Nanobody mutations against bacterial DnaC

The target was the bacterial DNA replication protein DnaC: MNENLSRTLRELRLGGMAETLEVRLQEASASKLTHLEFLELVLADESLVRGDRKIERGVRRAGFRDVRRLEDFDFAFNRSIDRAKVFELASGHFLRGAKDVLMCGPPGTGKSHLAQAIGHAVIRCGAVVYYRSIFDVVRDFLHDEAMGGEEKVLAKYLKPDLLIIDDMGMKQLPKRSGEYLFEIVMRRHEVRSTMMTTNRPLEDWGKLIGDVPSASAILDRFLQSAEIMKITGRSYRLKNAEKSSKGTKAPPGSTAETKE

The starting nanobody, numbered sequentially along its chain, was: DVQLVESGGGLVQAGGSLGLSCAASGTTISTYNMGWYRQAPGKQREMVATSLAGGFTAYADSAKGRFTISRDNAKNTVYLQMNSLKPEDTAVYYCNYVRFLGGGRVEEYWGQGTQVTVSS

The predicted pose of the binder on its target:
């Protein structure tokens, strides 16, 4: 490869082309590609590299607890999950109409995995996603209050195409955190999509928020318009623990698995 | 100018096969989640298959084991191979994707549809 060409490509921020160009030149010679065909291929290489880097940044900015993929989810273990609906959400159509989503069901039934996997999938098609557990929400608004930067924190919650609030109802919200969360939900309603997961029955939601006067009305509006996915069935945590305890086929480190 | 053009529909006997194509122009499909939907008369449009960016695929329960979605990024085309067709598969089939333009702007792109009719 010409060293001047390689250097020029990197100076122009075309590092993806620089990485594949030698292989592409060999293929072009072997396949007798036209100059236009060759140019299209090397430009496509650069587009793919830039696309991959954009996805990587989007995943980091989302703040997922774990990077989850739909392919890693065992739908056969829990047939209460509407697989078609999950993949329809992953296509991103619900974001077009600013549709909100609620996943509810017992702990360990895959809600957090699915929410994060859907978030990851829509990032790949260009959506901006922000993921927070309810504990992160409490921490964000306590920390922001101490620093006096509540407007910057609100912007992080308001701007994403998809906001995911995980484990809603695992902790009663302090009044201030509850007020901010409901301002966020209200301002996002019918403008941008919000997805929530919860292990609490829907009738208990009024109690989760304490005495915030407008909370019931905002939650009722969210629940009336949201796509509701009820997920039941067996715990994936128990499935993994059961497999580990029966895993005598893996002698090294085959003692009872305690990771959970 | 983004266009999605479906083709390959037609009349087929139950148990037969059809291959659908969706050719895209004005966009590059490799970065998008592509889907096949269908709509039978009097019914709501439903997802049949999806191919996520990165190559992962999923199917509606009614299609699983019989239908295969694939894509050819070099030809900018998405395919749906439909085997063991049933009269219940009779519908107009659409391909689509969603694009995020930034600033909260979201666009949906749909093809014109291709009719699939399965006779008993």
């Amino acid at each position: 490869m010409n060293e001047n060409l390689s250097r020029t490509l990197r100076e122009l921020r075309l590092g993806g082309m620089a990485e594949t160009l030698e292989v592409r030149l060999q293929e072009a010679s072997a396949s007798k590609l036209t100059h236009l065909e060759f140019l299209e291929l090397v430009l496509a290489d650069e587009s793919l590299v830039r696309g991959d880097r954009k996805i990587e940044r989007g995943v980091r900015r989302a703040g997922f607890r774990d990077v989850r993929r739909l392919e890693d989810f065992d739908f056969a273990f829990n047939r209460s999950i509407d697989r078609a609906k999950v993949f329809e959400l992953a296509s991103g159509h619900f974001l077009r109409g600013a549709k909100d989503v609620l996943m509810c069901g017992p702990p360990g039934t895959g809600k957090s995995h699915l929410a994060q996997a859907i978030g990851h999938a829509v990032i790949r098609c260009g959506a901006v996603v922000y993921y927070r557990s309810i504990f992160d929400v409490v921490r964000d608004f306590l920390h922001d209050e101490a620093m006096g930067g509540e407007e910057k924190v609100l912007a992080k919650y308001l701007k994403p195409d998809l906001l995911i609030i995980d484990d809603m109802g695992m902790k009663q919200l302090p009044k201030r955190s509850g007020e901010y969360l409901f301002e966020i939900v209200m301002r996002r309603h019918e403008v941008r999509s919000t997805m929530m997961t919860t292990n609490r029955p829907l009738e208990d939601w009024g109690k989760l928020i304490g005495d915030v006067p407008s909370a019931s009305a905002i939650l009722d509006r969210f629940l009336q318009s949201a796509e509701i996915m009820k997920i039941t069935g067996r715990s994936y945590r128990l499935k993994n623990a059961e497999k580990s305890s029966k895993g005598t086929k893996a002698p090294p480190g085959s003692t009872a698995e305690t990771k959970e | 100018d983004v266009q999605l053009v479906e083709s390959g529909g037609g009349l087929v006997q139950a148990g037969g096969s059809l291959g659908l194509s969706c050719a895209a122009s004005g966009t590059t499909i490799s970065t998008y989640n592509m889907g096949w939907y269908r709509q039978a008369p009097g019914k709501q449009r439903e997802m049949v298959a999806t191919s996520l960016a990165g190559g992962f695929t999923a199917y509606a329960d009614s299609a699983k084991g019989r239908f295969t979605i694939s894509r050819d990024n070099a030809k900018n085309t998405v395919y749906l191979q439909m085997n063991s067709l049933k009269p219940e598969d009779t519908a107009v089939y659409y391909c689509n994707y969603v694009r995020f333009l930034g600033g909260g702007r979201v666009e949906e792109y749909w093809g014109q549809g291709t009719q699939v009719t399965v006779s008993s």

All structures and binding outcomes here are predictions from modeled interfaces, not measurements.

The first trial paired G103N and E108N in the nanobody's CDR3. G103 had only grazed the target's R192, while E108 hydrogen-bonded to target H93 and lay against H93 and R96. The variant ranked lower than the start and was dropped. It had no reliable pose; removing a negative charge beside R96 may have hurt, but the two mutations could not be separated.

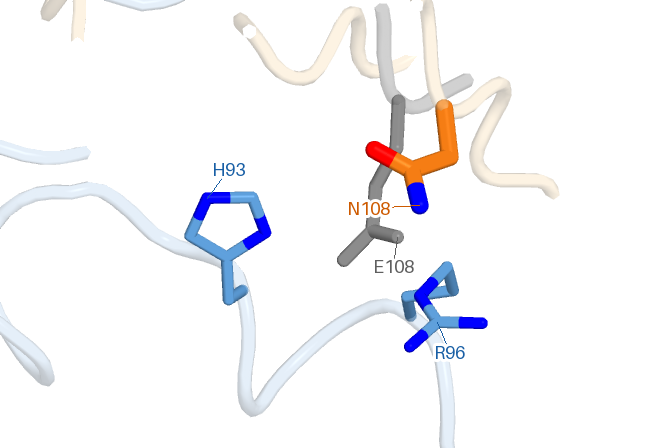
E108N beside target H93 and R96, with the old side chain gray, the new one orange and target residues blue. These views use one predicted model apiece and draw its polar contacts as dashes; the text goes by what most predictions agree on, which may be fewer bonds.

Trial 2 combined F56L, at a CDR2 residue resting on target E71, with E108D, which shortened the acid beside H93 and R96. This pair scored far above the start and became the best design so far. L56 touched target L70 and F87 as well as E71, while D108 kept R96 but left H93. Elsewhere, the nanobody's N33 reached target C125, its M47 reached E88, and its K64 no longer sat near the like-charged R83. Leucine may fit the hydrophobic patch better, though neither mutation could claim the gain alone.

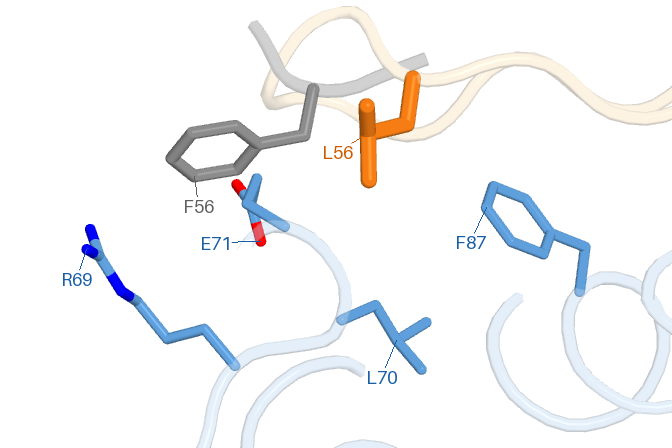
F56L with target R69, L70, E71 and F87.

G103P, in trial 3, replaced the glycine that brushed target R192. The ranking hardly moved, and glycine stayed. The proline made no consistent contact, suggesting that this part of CDR3 contributed little.

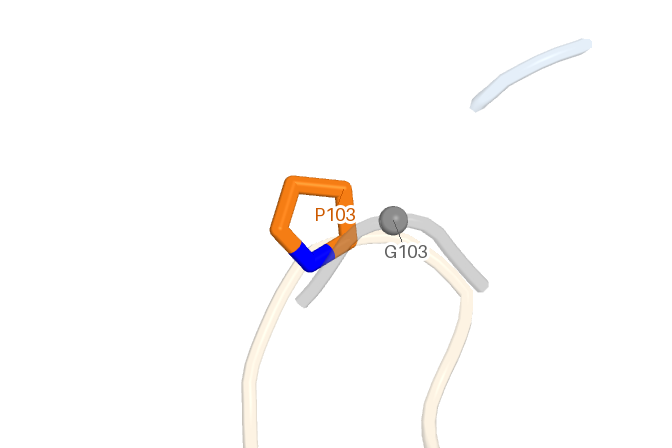
G103P, with no target residue close enough to be drawn.

Trial 4 tested A58N in CDR2, where alanine sat against target F87. By the model, the variant was far less likely to bind than the best design so far. N58 still touched F87, and the nanobody's Y37 gained a hydrogen bond to H93, but its T50 lost F87 and its M47 lost A84 and E88. The larger, polar side chain probably disturbed the close fit along this target helix.

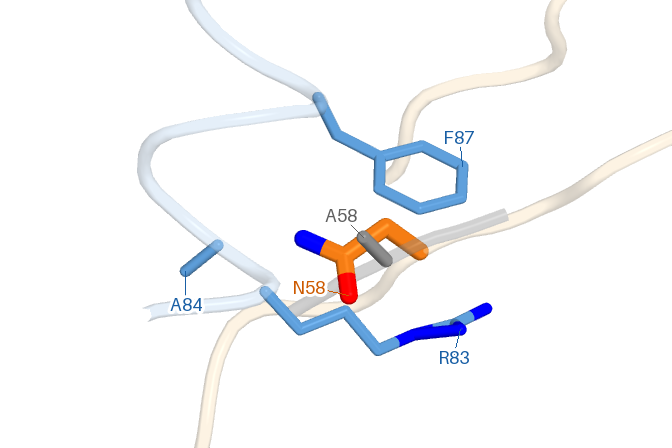
A58N with target R83, A84 and F87.

In trial 5, V98W changed a CDR3 valine lying on target G92 and H93. It scored far below the best design so far, and no dependable pose emerged. Valine was already close to the target's backbone at that glycine, so there was probably no room for an indole.

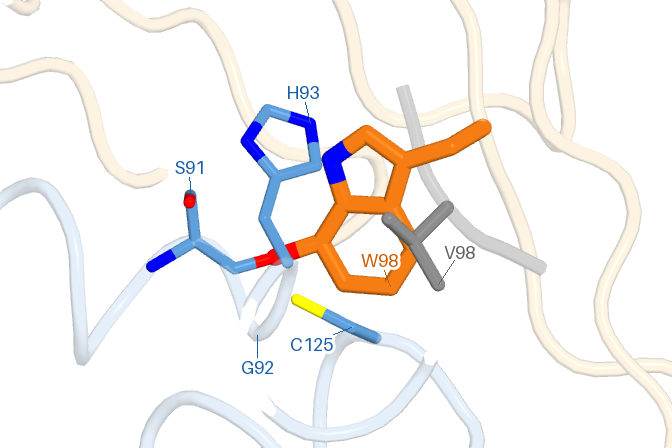
V98W with target S91, G92, H93 and C125.

Trial 6 revisited both sites with A58W and V98S, replacing the alanine on target F87 and the valine on G92 and H93. The pair ranked far lower and could not be placed with confidence. Tryptophan may have crowded F87, serine may have given up useful nonpolar contact, or both.

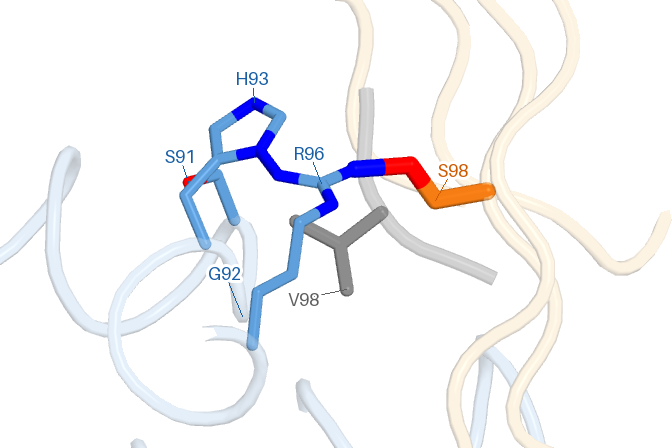
V98S with target S91, G92, H93 and R96.

Next, trial 7 introduced N96Y in CDR3, where the asparagine by then made only marginal contact with target H93. The model judged this variant more likely to bind, and it became the best design so far. Y96 both packed against H93 and hydrogen-bonded to it, while the nanobody's V98 lost touch with that histidine. Tyrosine likely suited the site by offering a broad ring and a polar group together.

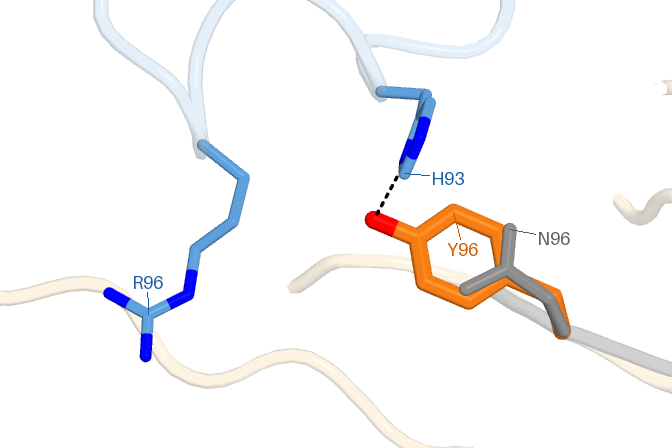
N96Y with target H93 and R96.

Trial 8 tried G103P on this new background, with the glycine still just skimming target R192. It scored about level with the best design so far and was not kept. P103 lightly touched target D161 and R192, the backbone of the nanobody's G104 hydrogen-bonded to D161, and its Y37 reached E88, while its L52 lost A90. These shifts may have offset one another or simply mattered little.

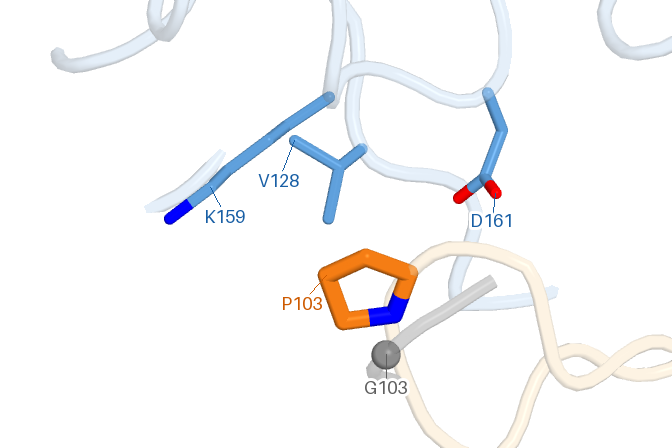
G103P with target V128, K159 and D161.

Trial 9 joined N33L in CDR1 with A58D. N33 had hydrogen-bonded to the backbone of target A90 and A121 and touched S91, while A58 lay against R83 and F87. The result ranked far lower, with no trustworthy pose. Leucine cannot make those side-chain hydrogen bonds, and aspartate would put a charge against F87, so either could have been responsible.

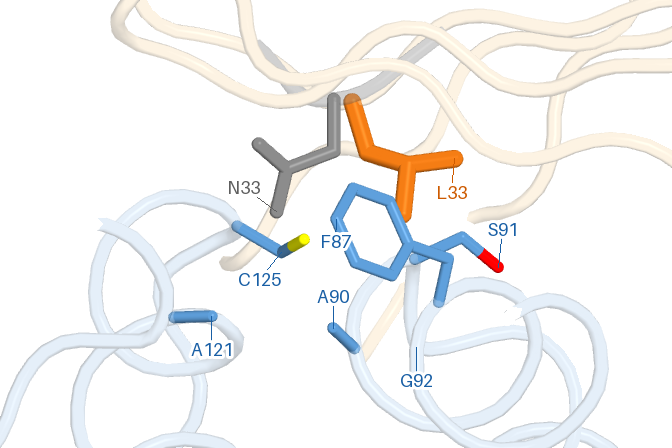
N33L laid onto the earlier design's pose, with target F87, A90, S91, G92, A121 and C125.

G54F and Y96W came together in trial 10. G54, in CDR2, had barely reached target E71 and R124, while Y96 held H93 through packing and a hydrogen bond. The variant scored far below the best design so far. F54 contacted target L70, E71, A121 and R124, and W96 lay on S91 and H93 without the hydrogen bond. The nanobody's L52 gained S91, but its N33 lost the bond to A121. The added bulk may have traded specific polar interactions for less useful contact.

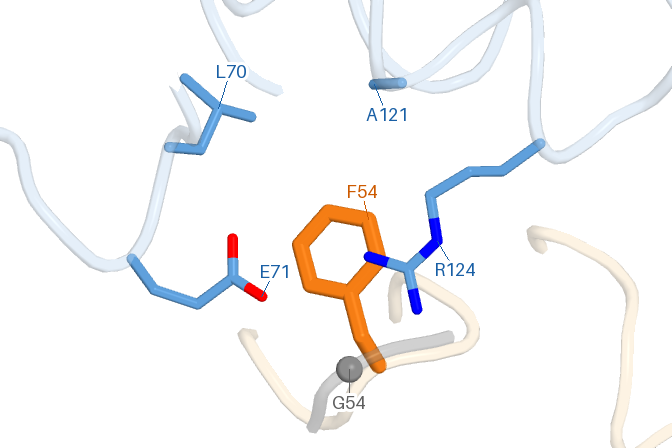
G54F with target L70, E71, A121 and R124.

Trial 11 made L52W, at a CDR2 leucine nestled against target F87 and A90. By the model, binding became far less likely, and the pose was uncertain. The space beside that helix probably accommodated a leucine but not a large, rigid ring.

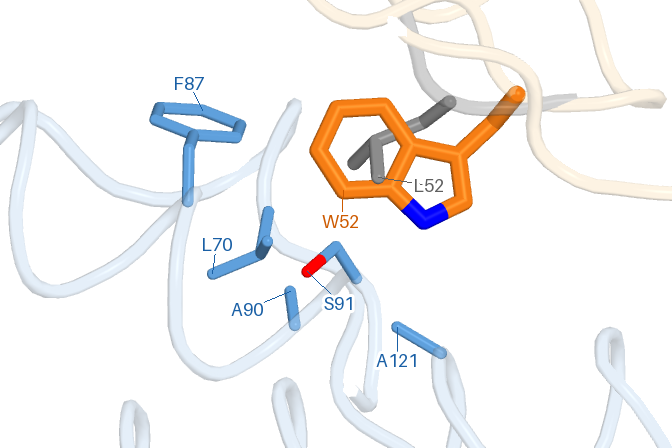
L52W with target L70, F87, A90, S91 and A121.

In trial 12, Y96L replaced the tyrosine that packed and hydrogen-bonded with target H93. It ranked lower, so tyrosine stayed. L96 kept the packing but not the bond. The nanobody's V98 regained H93 and its L52 touched S91, but its N33 exchanged the backbone bond to A121 for one to S91, its A58 lost R83, and its F100 lost a backbone bond with C125. Nonpolar contact alone seemed insufficient to hold the surrounding interface in place.

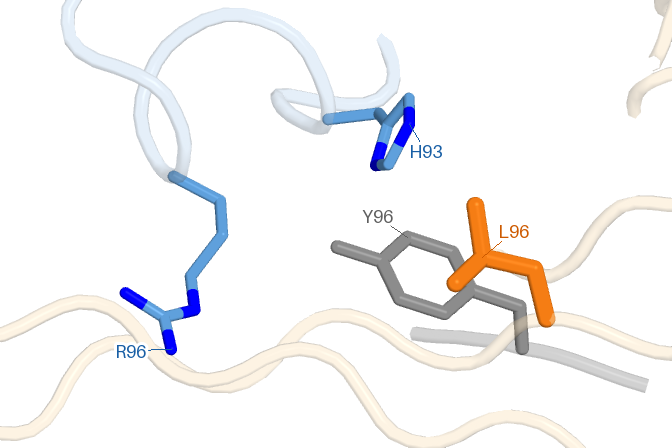
Y96L with target H93 and R96.

Trial 13 tested G104D, at a CDR3 glycine on the fringe of target D161 and R192. The variant scored much the same as the best design so far and was set aside. D104 did form a salt bridge with R192, but the cost of shedding water, or the nearby negative D161, may have canceled the benefit.

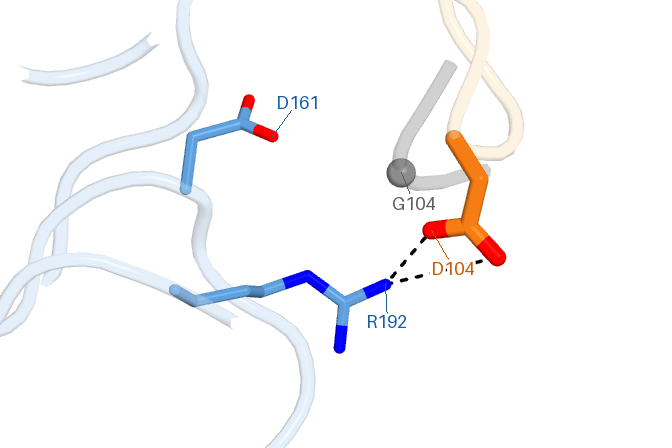
G104D with target D161 and R192.

Trial 14 combined L52H and V98Y, changing the leucine on target F87 and A90 and the valine on G92. The pair ranked far lower, and the model found no convincing pose. The blame could not be divided, but as with the tryptophans at these positions, rings may have fitted poorly where aliphatic side chains had sat.

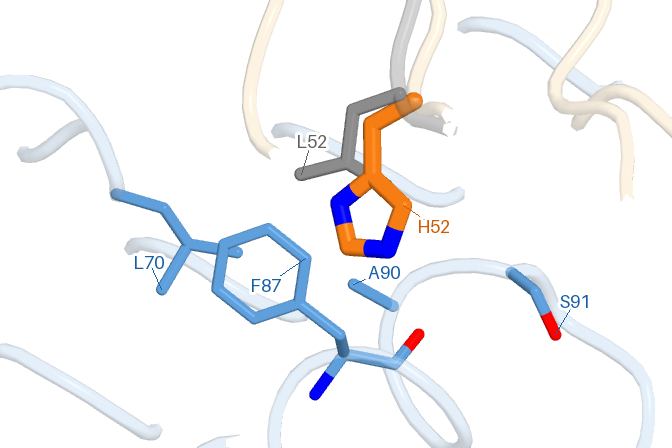
L52H laid onto the earlier design's pose, with target L70, F87, A90 and S91.

L56N followed in trial 15, at the leucine spanning target L70, E71 and F87. It scored below the best design so far. N56 retained E71 and F87 but lost L70, which the original phenylalanine had also missed. Reaching L70 with a nonpolar side chain was plausibly what made leucine useful.

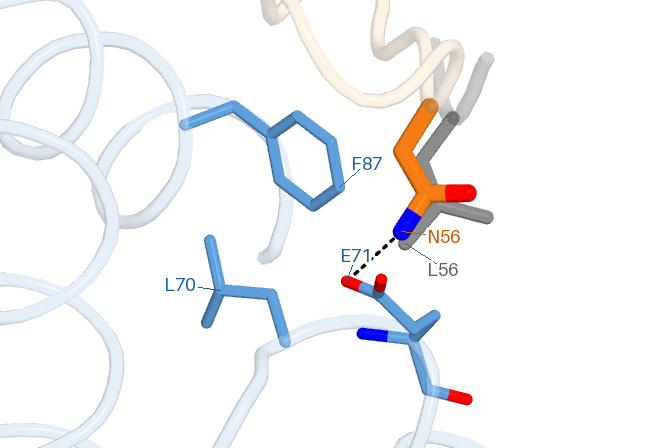
L56N with target L70, E71 and F87.

Trial 16 made N33H, replacing the asparagine that touched target S91 and bonded to the backbone of A90 and A121. The variant was more likely to bind, by the model, and was kept. H33 gave up the A90 bond but preserved the A121 bond and the S91 contact, and it added packing against R124. The nanobody's Y37 also gained contact with target E88. Histidine probably helped by remaining a hydrogen-bond donor while presenting a wider surface.

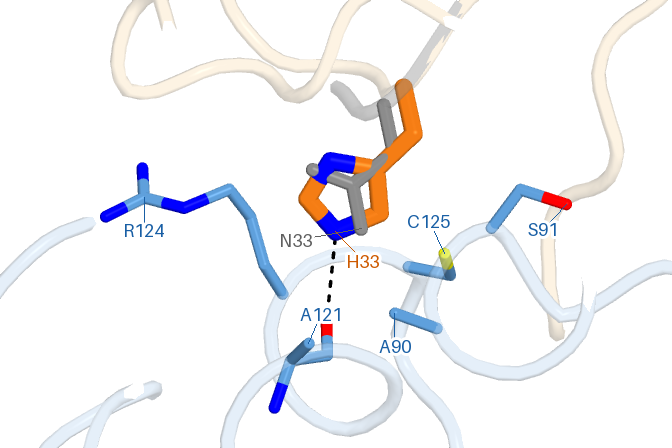
N33H with target A90, S91, A121, R124 and C125.

The best design overall carried N33H, F56L, N96Y and E108D, ranked far higher than the start, and had a confidently predicted interface. Its sequence was: DVQLVESGGGLVQAGGSLGLSCAASGTTISTYHMGWYRQAPGKQREMVATSLAGGLTAYADSAKGRFTISRDNAKNTVYLQMNSLKPEDTAVYYCYYVRFLGGGRVEDYWGQGTQVTVSS

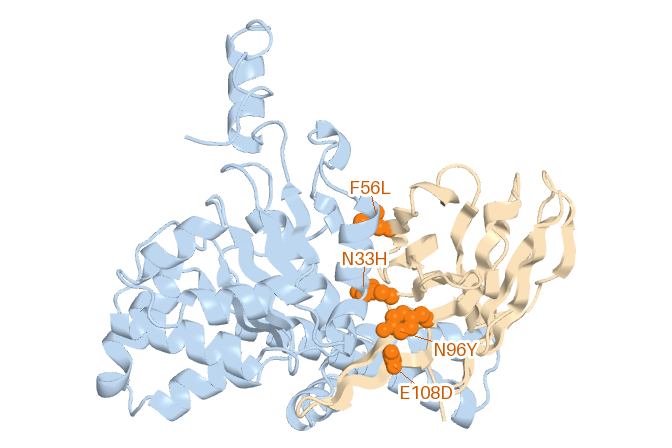
The final complex, with the target pale blue, the nanobody pale orange and the side chains that differ from the start as orange spheres.

Against this target, the predictions favor a close, mostly nonpolar fit around DnaC's F87, supplied by the nanobody's T50, L52, L56 and A58, with L56 also reaching L70. They favor tyrosine at nanobody position 96 to pack and hydrogen-bond with target H93, flanked by framework Y37 and W110, and a compact valine at 98 over target G92. At nanobody position 33 they prefer histidine, which bonds to the target's A121 backbone and lies against R124. Aspartate at 108, never tested alone, formed a salt bridge with target R96 in the final model, and the nanobody's F100, never mutated, covered the target's L95 and C125 to A127.

The predictions argue against bulky rings at nanobody positions 52 and 98, anything larger than alanine at 58, asparagine at 56, and giving up the hydrogen bond at 96. The single mutations at 103 and 104 made little difference, even with a new salt bridge, so added contacts seem worthwhile mainly when they reinforce the central fit around the target's F87, H93 and A121.